The starting design was a 94-residue minibinder that laid its fourth strand along a strand of its target, an LppP/LprE family lipoprotein from Actinomycetes.

Target sequence: MRFSRTLPLLASVTLVAASCGWSPPNAGPSTSNGCKTEDSPSADTVATAVQGLGSGWHETASGHTGDCRLHWVVVGTGDTALDAPVQVLFFDRNSPLGPPTPRPRPYTTVVPLGDKIATVQYQWRQGADKPCCPTGIAQVRFQIGDDGKLKALDPIPNA

Starting binder: MKEETKYKILEVKGKYVVYELTKIKDGDEEYYRAKAYLYEKDKNGKIIPKDKLEIGSQESLKEIIEKLKKVVENHIDNGDKGFLDKEDAEKVEQ

Structure prediction before any mutation:
Amino acid sequence: MRFSRTLPLLASVTLVAASCGWSPPNAGPSTSNGCKTEDSPSADTVATAVQGLGSGWHETASGHTGDCRLHWVVVGTGDTALDAPVQVLFFDRNSPLGPPTPRPRPYTTVVPLGDKIATVQYQWRQGADKPCCPTGIAQVRFQIGDDGKLKALDPIPNA
Amino acid sequence: MKEETKYKILEVKGKYVVYELTKIKDGDEEYYRAKAYLYEKDKNGKIIPKDKLEIGSQESLKEIIEKLKKVVENHIDNGDKGFLDKEDAEKVEQ
């Protein structure tokens, strides 16, 4: 058993929260699409793209950029393992752009960045990492390029 | 499996985020999850969570906080919006 005295410094973070017994605000992530229907992929378009991955894939999250042009769904298989596979499917409004990587990757999430960019966070296990606890992490910005295709603005890790 | 969740404030480069820290005990394994929220203000000045920045689970509290700081710093450096000043972060905790 090892006692690093740096842990007391981390415990001191509590000073920042001392007076607030507050619950989080009424909001989780926005569940409503703030985009017009004609600017969003239809349910049929999404379902067709998801079916293209094979049986057993289903949407677990979705989002879009601020200009409502670049949309995505995050899909999984229902596997409860911490390293279960995840894929992202992008859309230019109602036109599929495909996934950012040819194969699914575990530990994948997506956040919009301003008006036009989606940031995909990738994580991966390194060395002796357990499935709970991937130490690799990188963020890759994506947008729709001038040619209308999905474009990575940063290197995709482990490509 | 048991989970304990707390909300805390993190400062990075003069910006503040409120993050959710979860400690998980699952059989013999003990690890942490963290997610920070990005916010916007509506026309009435209400602070609304817009998006989240997540770190996949880490065994060490120190490691998850360090990773979260780095992720938040990268988003600040890339010009992301939705970070708070100190006063607004304290309001969000109420």

All structures and binding outcomes here were computed, and none was measured.

Binder E54 and G56 made backbone hydrogen bonds to target Q121 and Q123. Binder Y31 and E59 met the target loop carrying K130, C132 and C133, while the binder's first helix lay against target T119, I137 and Q139. Each candidate was built on the best design so far, called the template.

The first candidate carried N74F in the first helix, where the asparagine only grazed target Q139. It was far superior by the score and became the template. F74 rested against target Q139 and R141, and the binder shifted, bringing its H75 onto target L113. The ring probably supplied a broad surface for these long side chains, which have nonpolar stems despite their polar tips.

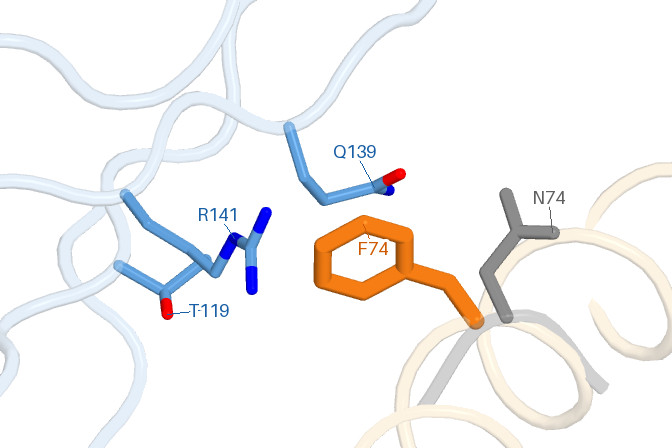
N74F is shown with the old side chain in gray, the new one in orange, and target T119, Q139 and R141 in blue. Dashes in these pictures mark polar contacts in a single prediction; the text counts only contacts that most of the models share.

Next came D51E, F74N and V92L. D51 had touched target P112, F74 had covered target Q139 and R141, and V92 had met target W22 and P24. The predicted effect was negative. E51 kept its partner, and L92 kept a backbone hydrogen bond to target W22 while moving to P25. N74 hydrogen bonded to target Q139, but both it and binder N78 were out of contact with target R141. Losing the ring was the likeliest cause, though it was not isolated here.

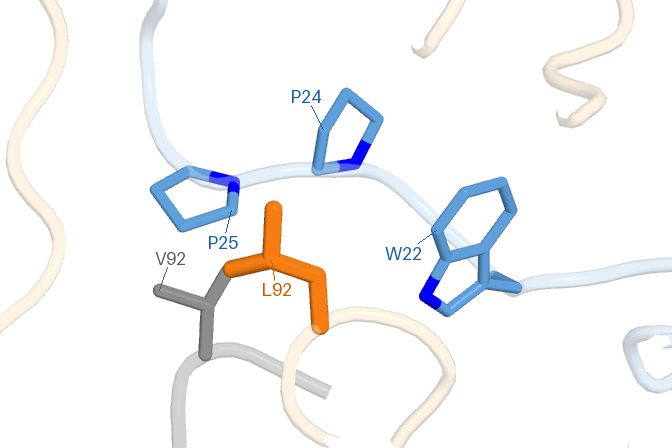
V92L is shown with target W22, P24 and P25.

E29L, Y39F and E93L were tried together. In the third strand, E29 had brushed target K130 and Y39 had brushed target P24 and P25, while E93 in the second helix made a backbone hydrogen bond to target W22. The calculation favored this candidate, and all three substitutions passed into the template. L29 lay against target K130 and C132, L93 lay against target W22, and F39 had no lasting contact. Added nonpolar contact may have helped, but no single substitution could be credited.

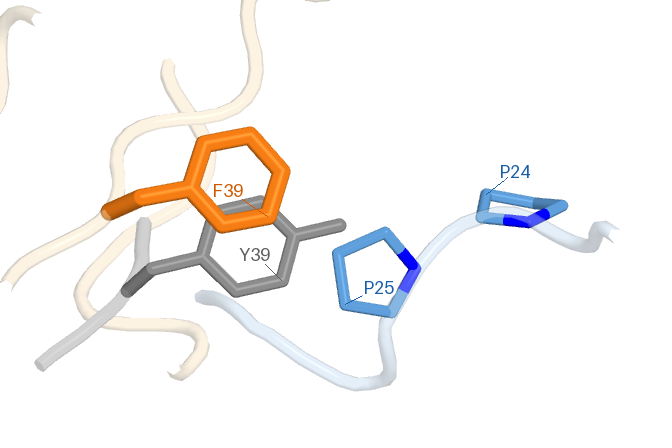
Y39F is shown with target P24 and P25.

L29V shortened the leucine that touched target K130 and C132. It was predicted to be tolerated, and the template stayed. Valine held neither contact, suggesting that they mattered little on their own.

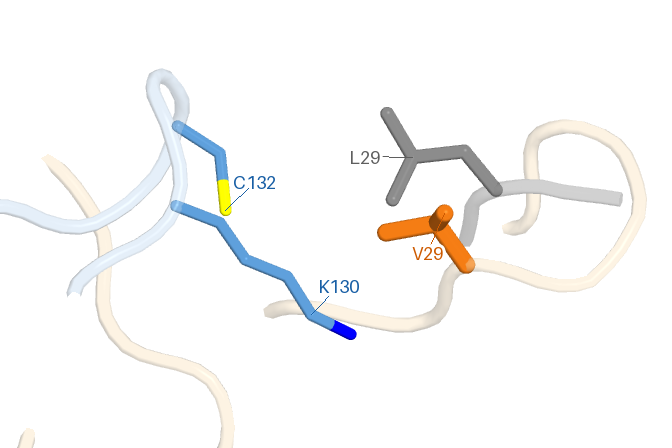
L29V is shown with target K130 and C132.

Another candidate combined D51E, K67F and F74N. D51 had touched target P112, and F74 target Q139 and R141. K67, in the first helix, had hydrogen bonded to target Q123 and the P134 backbone while leaning on I137. The set was predicted to be severely damaging. E51 added target L113, F67 met target T135 and I137 without hydrogen bonds, and N74 bonded to target Q139 but left R141. Removing F74 probably explained much of the loss, and the bulky ring at 67 may have added to it.

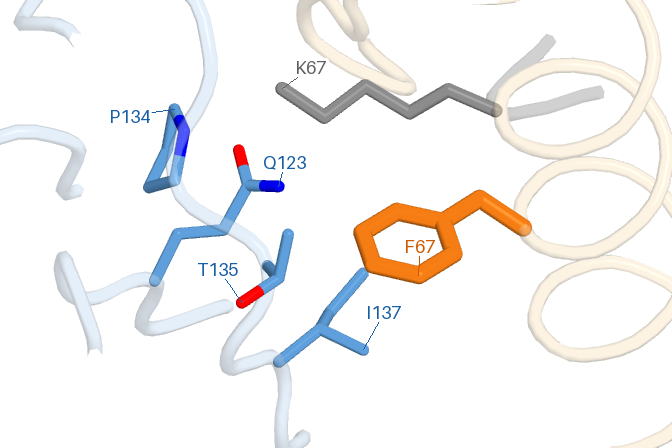
K67F is shown with target Q123, P134, T135 and I137.

I9V, F39R and L93F changed two strand residues without stable target contacts and the leucine beside target W22. The predicted effect was neutral. In a shifted pose, V9 skimmed target V16, R39 skimmed target W22 and S23, and F93 met target A17. The leucine's contact with the tryptophan therefore seemed replaceable.

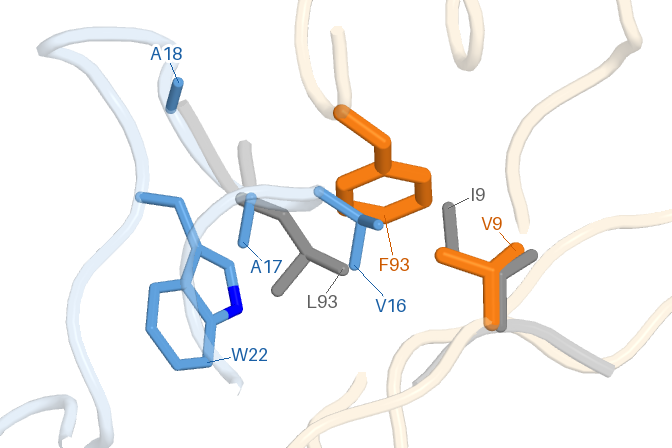
L93F and I9V are shown with target V16, A17, A18 and W22, with the old binder laid onto the new pose.

I9L altered a first-strand residue that had no regular partner on the target. The candidate was level with the template by the score. The pose moved, but leucine found no partner either.

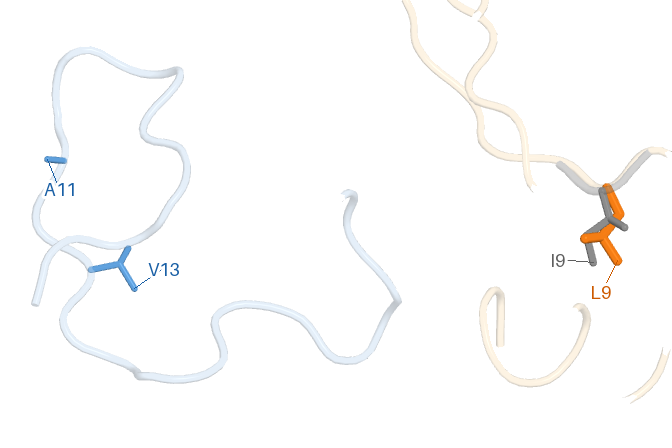
I9L is shown with target A11 and V13.

F74I, K86I and L93P replaced the ring on target Q139 and R141, an unengaged second-helix lysine, and the leucine on target W22. Together they were expected to hurt. I74 retained only target Q139, and binder N78 lost its hold on target R141. I86 stayed unengaged, while P93 touched target W22 and shared a backbone hydrogen bond with it. Isoleucine's shorter reach was a plausible cause, although proline can also disturb a helix.

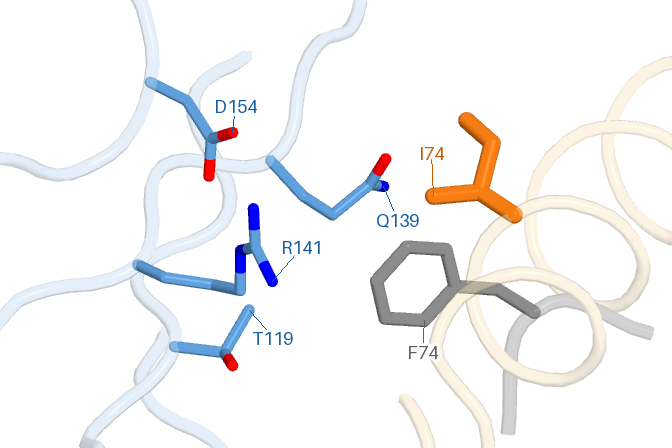
F74I is shown with target T119, Q139, R141 and D154.

I9R put a charge where isoleucine had made no lasting target contact. The calculation was indifferent. Arginine made none either, despite a change in pose, consistent with this position lying outside the main interface.

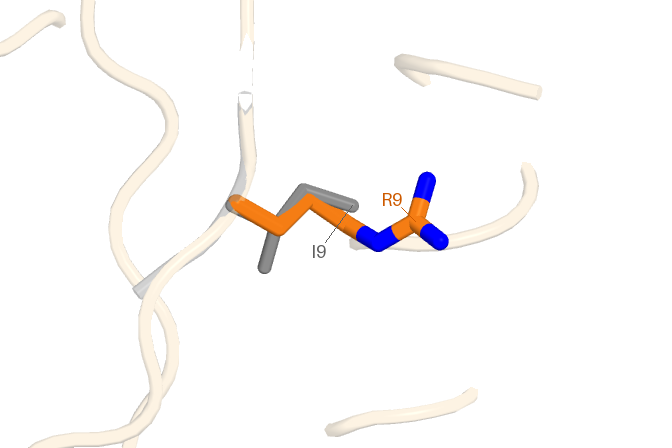
I9R is shown with the old binder laid onto the new pose.

E59L replaced the loop glutamate that lay against target K130 and C133 and formed a salt bridge with that lysine. It was strongly disfavored by the calculation. Leucine kept only target C133. Elsewhere, the backbone bond to target Q123 passed from binder I55 to G56, and binder K67 lost its own bond to that glutamine. The missing charge pair was the likeliest reason, since leucine offers nothing to a lysine's positive tip.

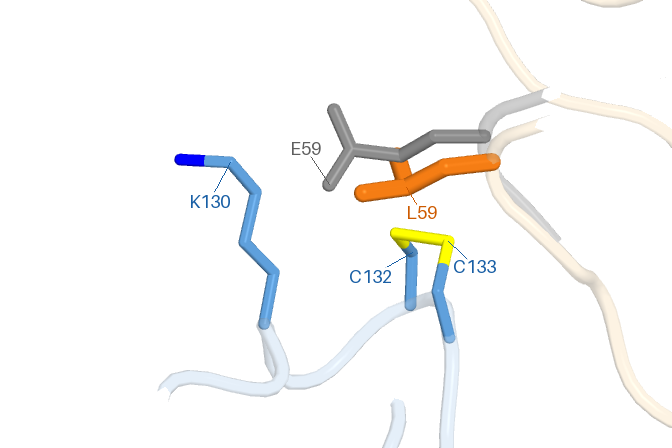
E59L is shown with target K130, C132 and C133.

Y37M changed a third-strand tyrosine resting on target P24 and P25. It was predicted to make little difference. Methionine settled against target W22 and P24, and binder D51 left target P112 as the pose moved. A flexible nonpolar chain apparently served this patch about as well as the ring.

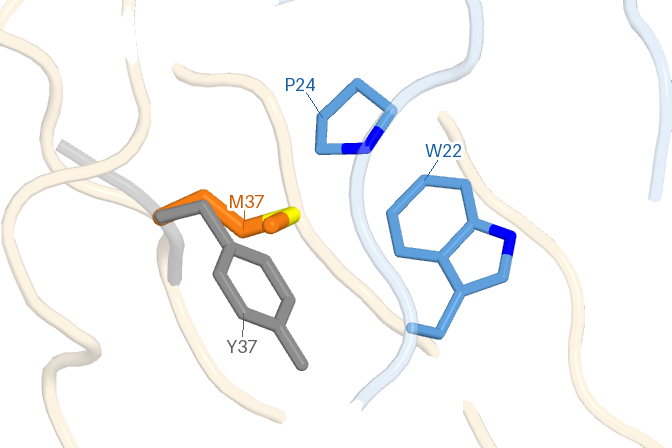
Y37M is shown with target W22 and P24, with the old binder laid onto the new pose.

F74Y added a hydroxyl to the ring covering target Q139 and R141. This candidate was far inferior by the score. Tyrosine kept target Q139 and hydrogen bonded to target D154, but no longer covered R141, and the pose changed. Satisfying the hydroxyl may have drawn the ring off the arginine, a reminder that a new hydrogen bond need not repay the packing it displaces.

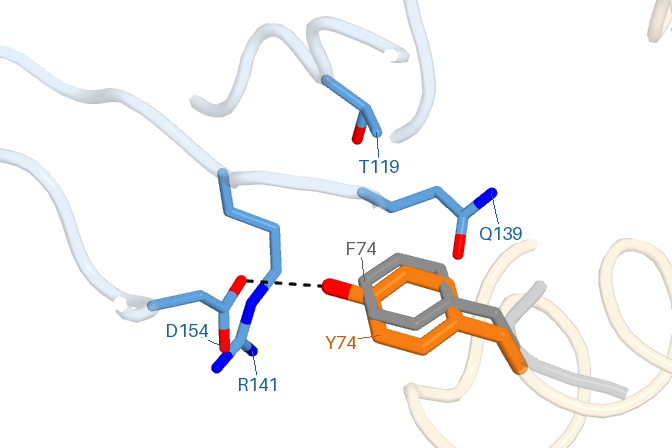
F74Y is shown with target T119, Q139, R141 and D154.

E11F replaced a first-strand glutamate that had no persistent target contact. The predicted effect was negligible. Although the binder shifted, the ring found nothing stable to rest on, which probably explained the result.

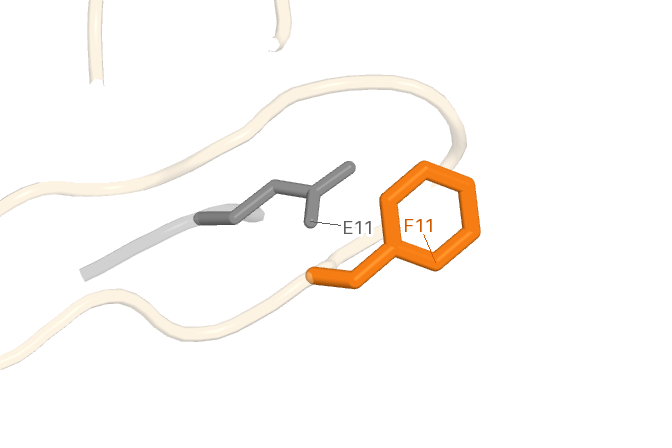
E11F is shown in close-up.

K8E reversed the charge of another first-strand residue without a target partner. It was expected neither to help nor to hurt. Glutamate touched target L9 in an altered pose, but that contact apparently added little.

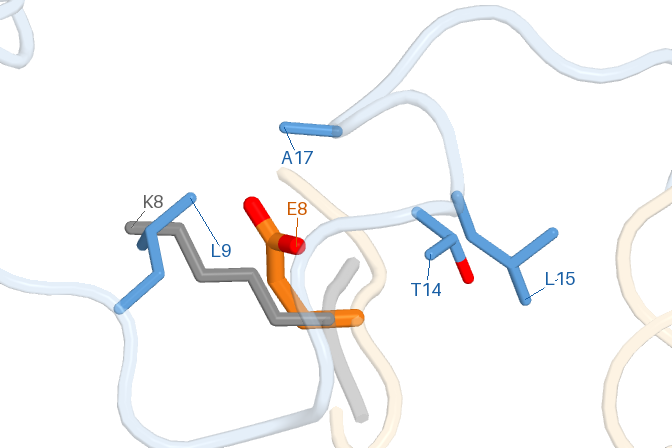
K8E is shown with target L9, T14, L15 and A17.

K86F exchanged the unengaged second-helix lysine for an aromatic residue. The calculation showed no real preference. Phenylalanine also stayed out of the interface, so its nonpolar surface presumably went unused.

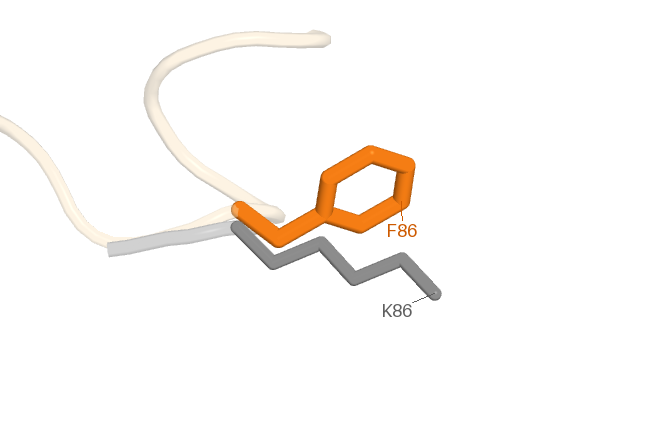
K86F is shown with the old binder laid onto the new pose.

L10I, S57G and K67M came as a set. L10 had no regular target contact, S57 had grazed target C132, C133 and P134, and K67 had engaged target Q123, P134 and I137. The set was predicted to be tolerated, without displacing the template. I10 remained uninvolved, G57 made a hydrogen bond between its backbone and that of target C132, and M67 lay against target T135 and I137. These gains may have offset the lysine's lost hydrogen bonds. The backbone bond to target Q123 moved from binder I55 to G56, as it had with E59L and F74Y, so that switch alone was unlikely to explain their losses.

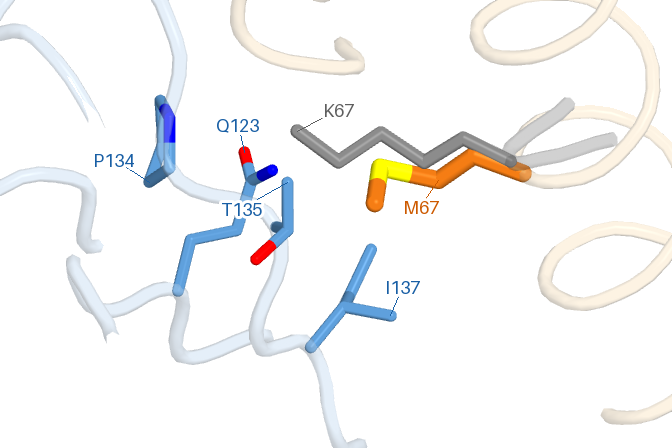
K67M is shown with target Q123, P134, T135 and I137.

E90K reversed a second-helix charge that had no stable contact with the target. It was about equal by the score. Lysine gained no contact, suggesting that the charge here mattered little.

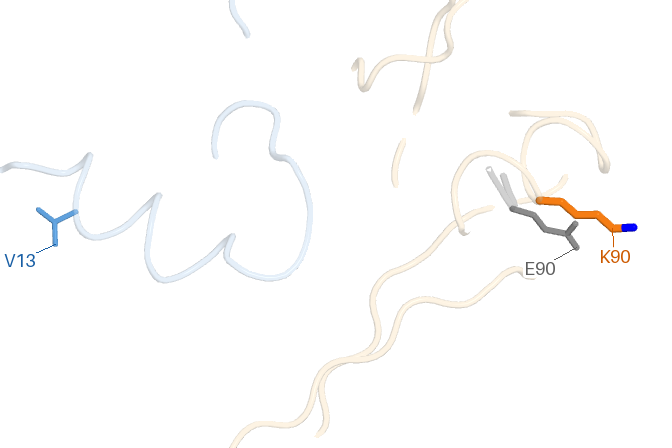
E90K is shown with target V13.

The best design overall was the third candidate, carrying E29L, Y39F, N74F and E93L. It was far superior to the start by the score, and its interface was predicted with confidence.

Final binder: MKEETKYKILEVKGKYVVYELTKIKDGDLEYYRAKAYLFEKDKNGKIIPKDKLEIGSQESLKEIIEKLKKVVEFHIDNGDKGFLDKEDAEKVLQ

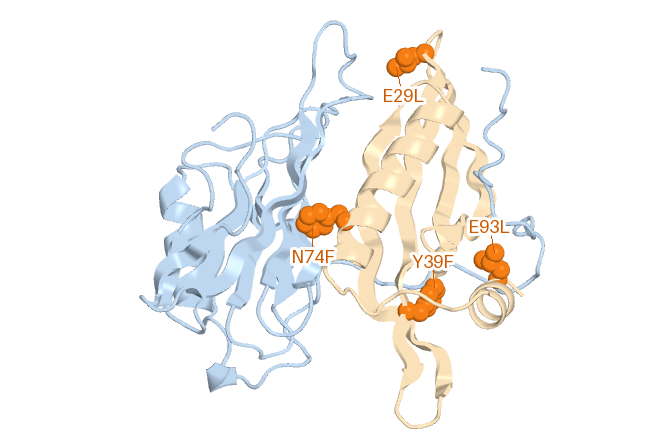
The final complex is shown with the target in pale blue, the binder in pale orange, and side chains that differ from the start as orange spheres.

For this target, the predictions favored a binder strand paired through E54 and I55 with target Q121 and Q123, supported by two side chains in particular. One was phenylalanine at binder position 74, covering target Q139 and R141, with binder N78 also holding the arginine. The other was glutamate at binder position 59, paired with target K130. Binder Y31 against the target's C132 and C133, and binder L53 against target V111, added nonpolar contact but were never varied.

The predictions allowed more freedom elsewhere on the binder: leucine or valine at 29, tyrosine or methionine at 37 and, alongside other substitutions, methionine at 67 and phenylalanine at 93. Changes at 8, 9, 11, 86 and 90 offered no predicted gain. They argued against trading the charge at 59 for a nonpolar side chain, and against smaller or hydroxyl-bearing residues at 74 that left target R141 uncovered.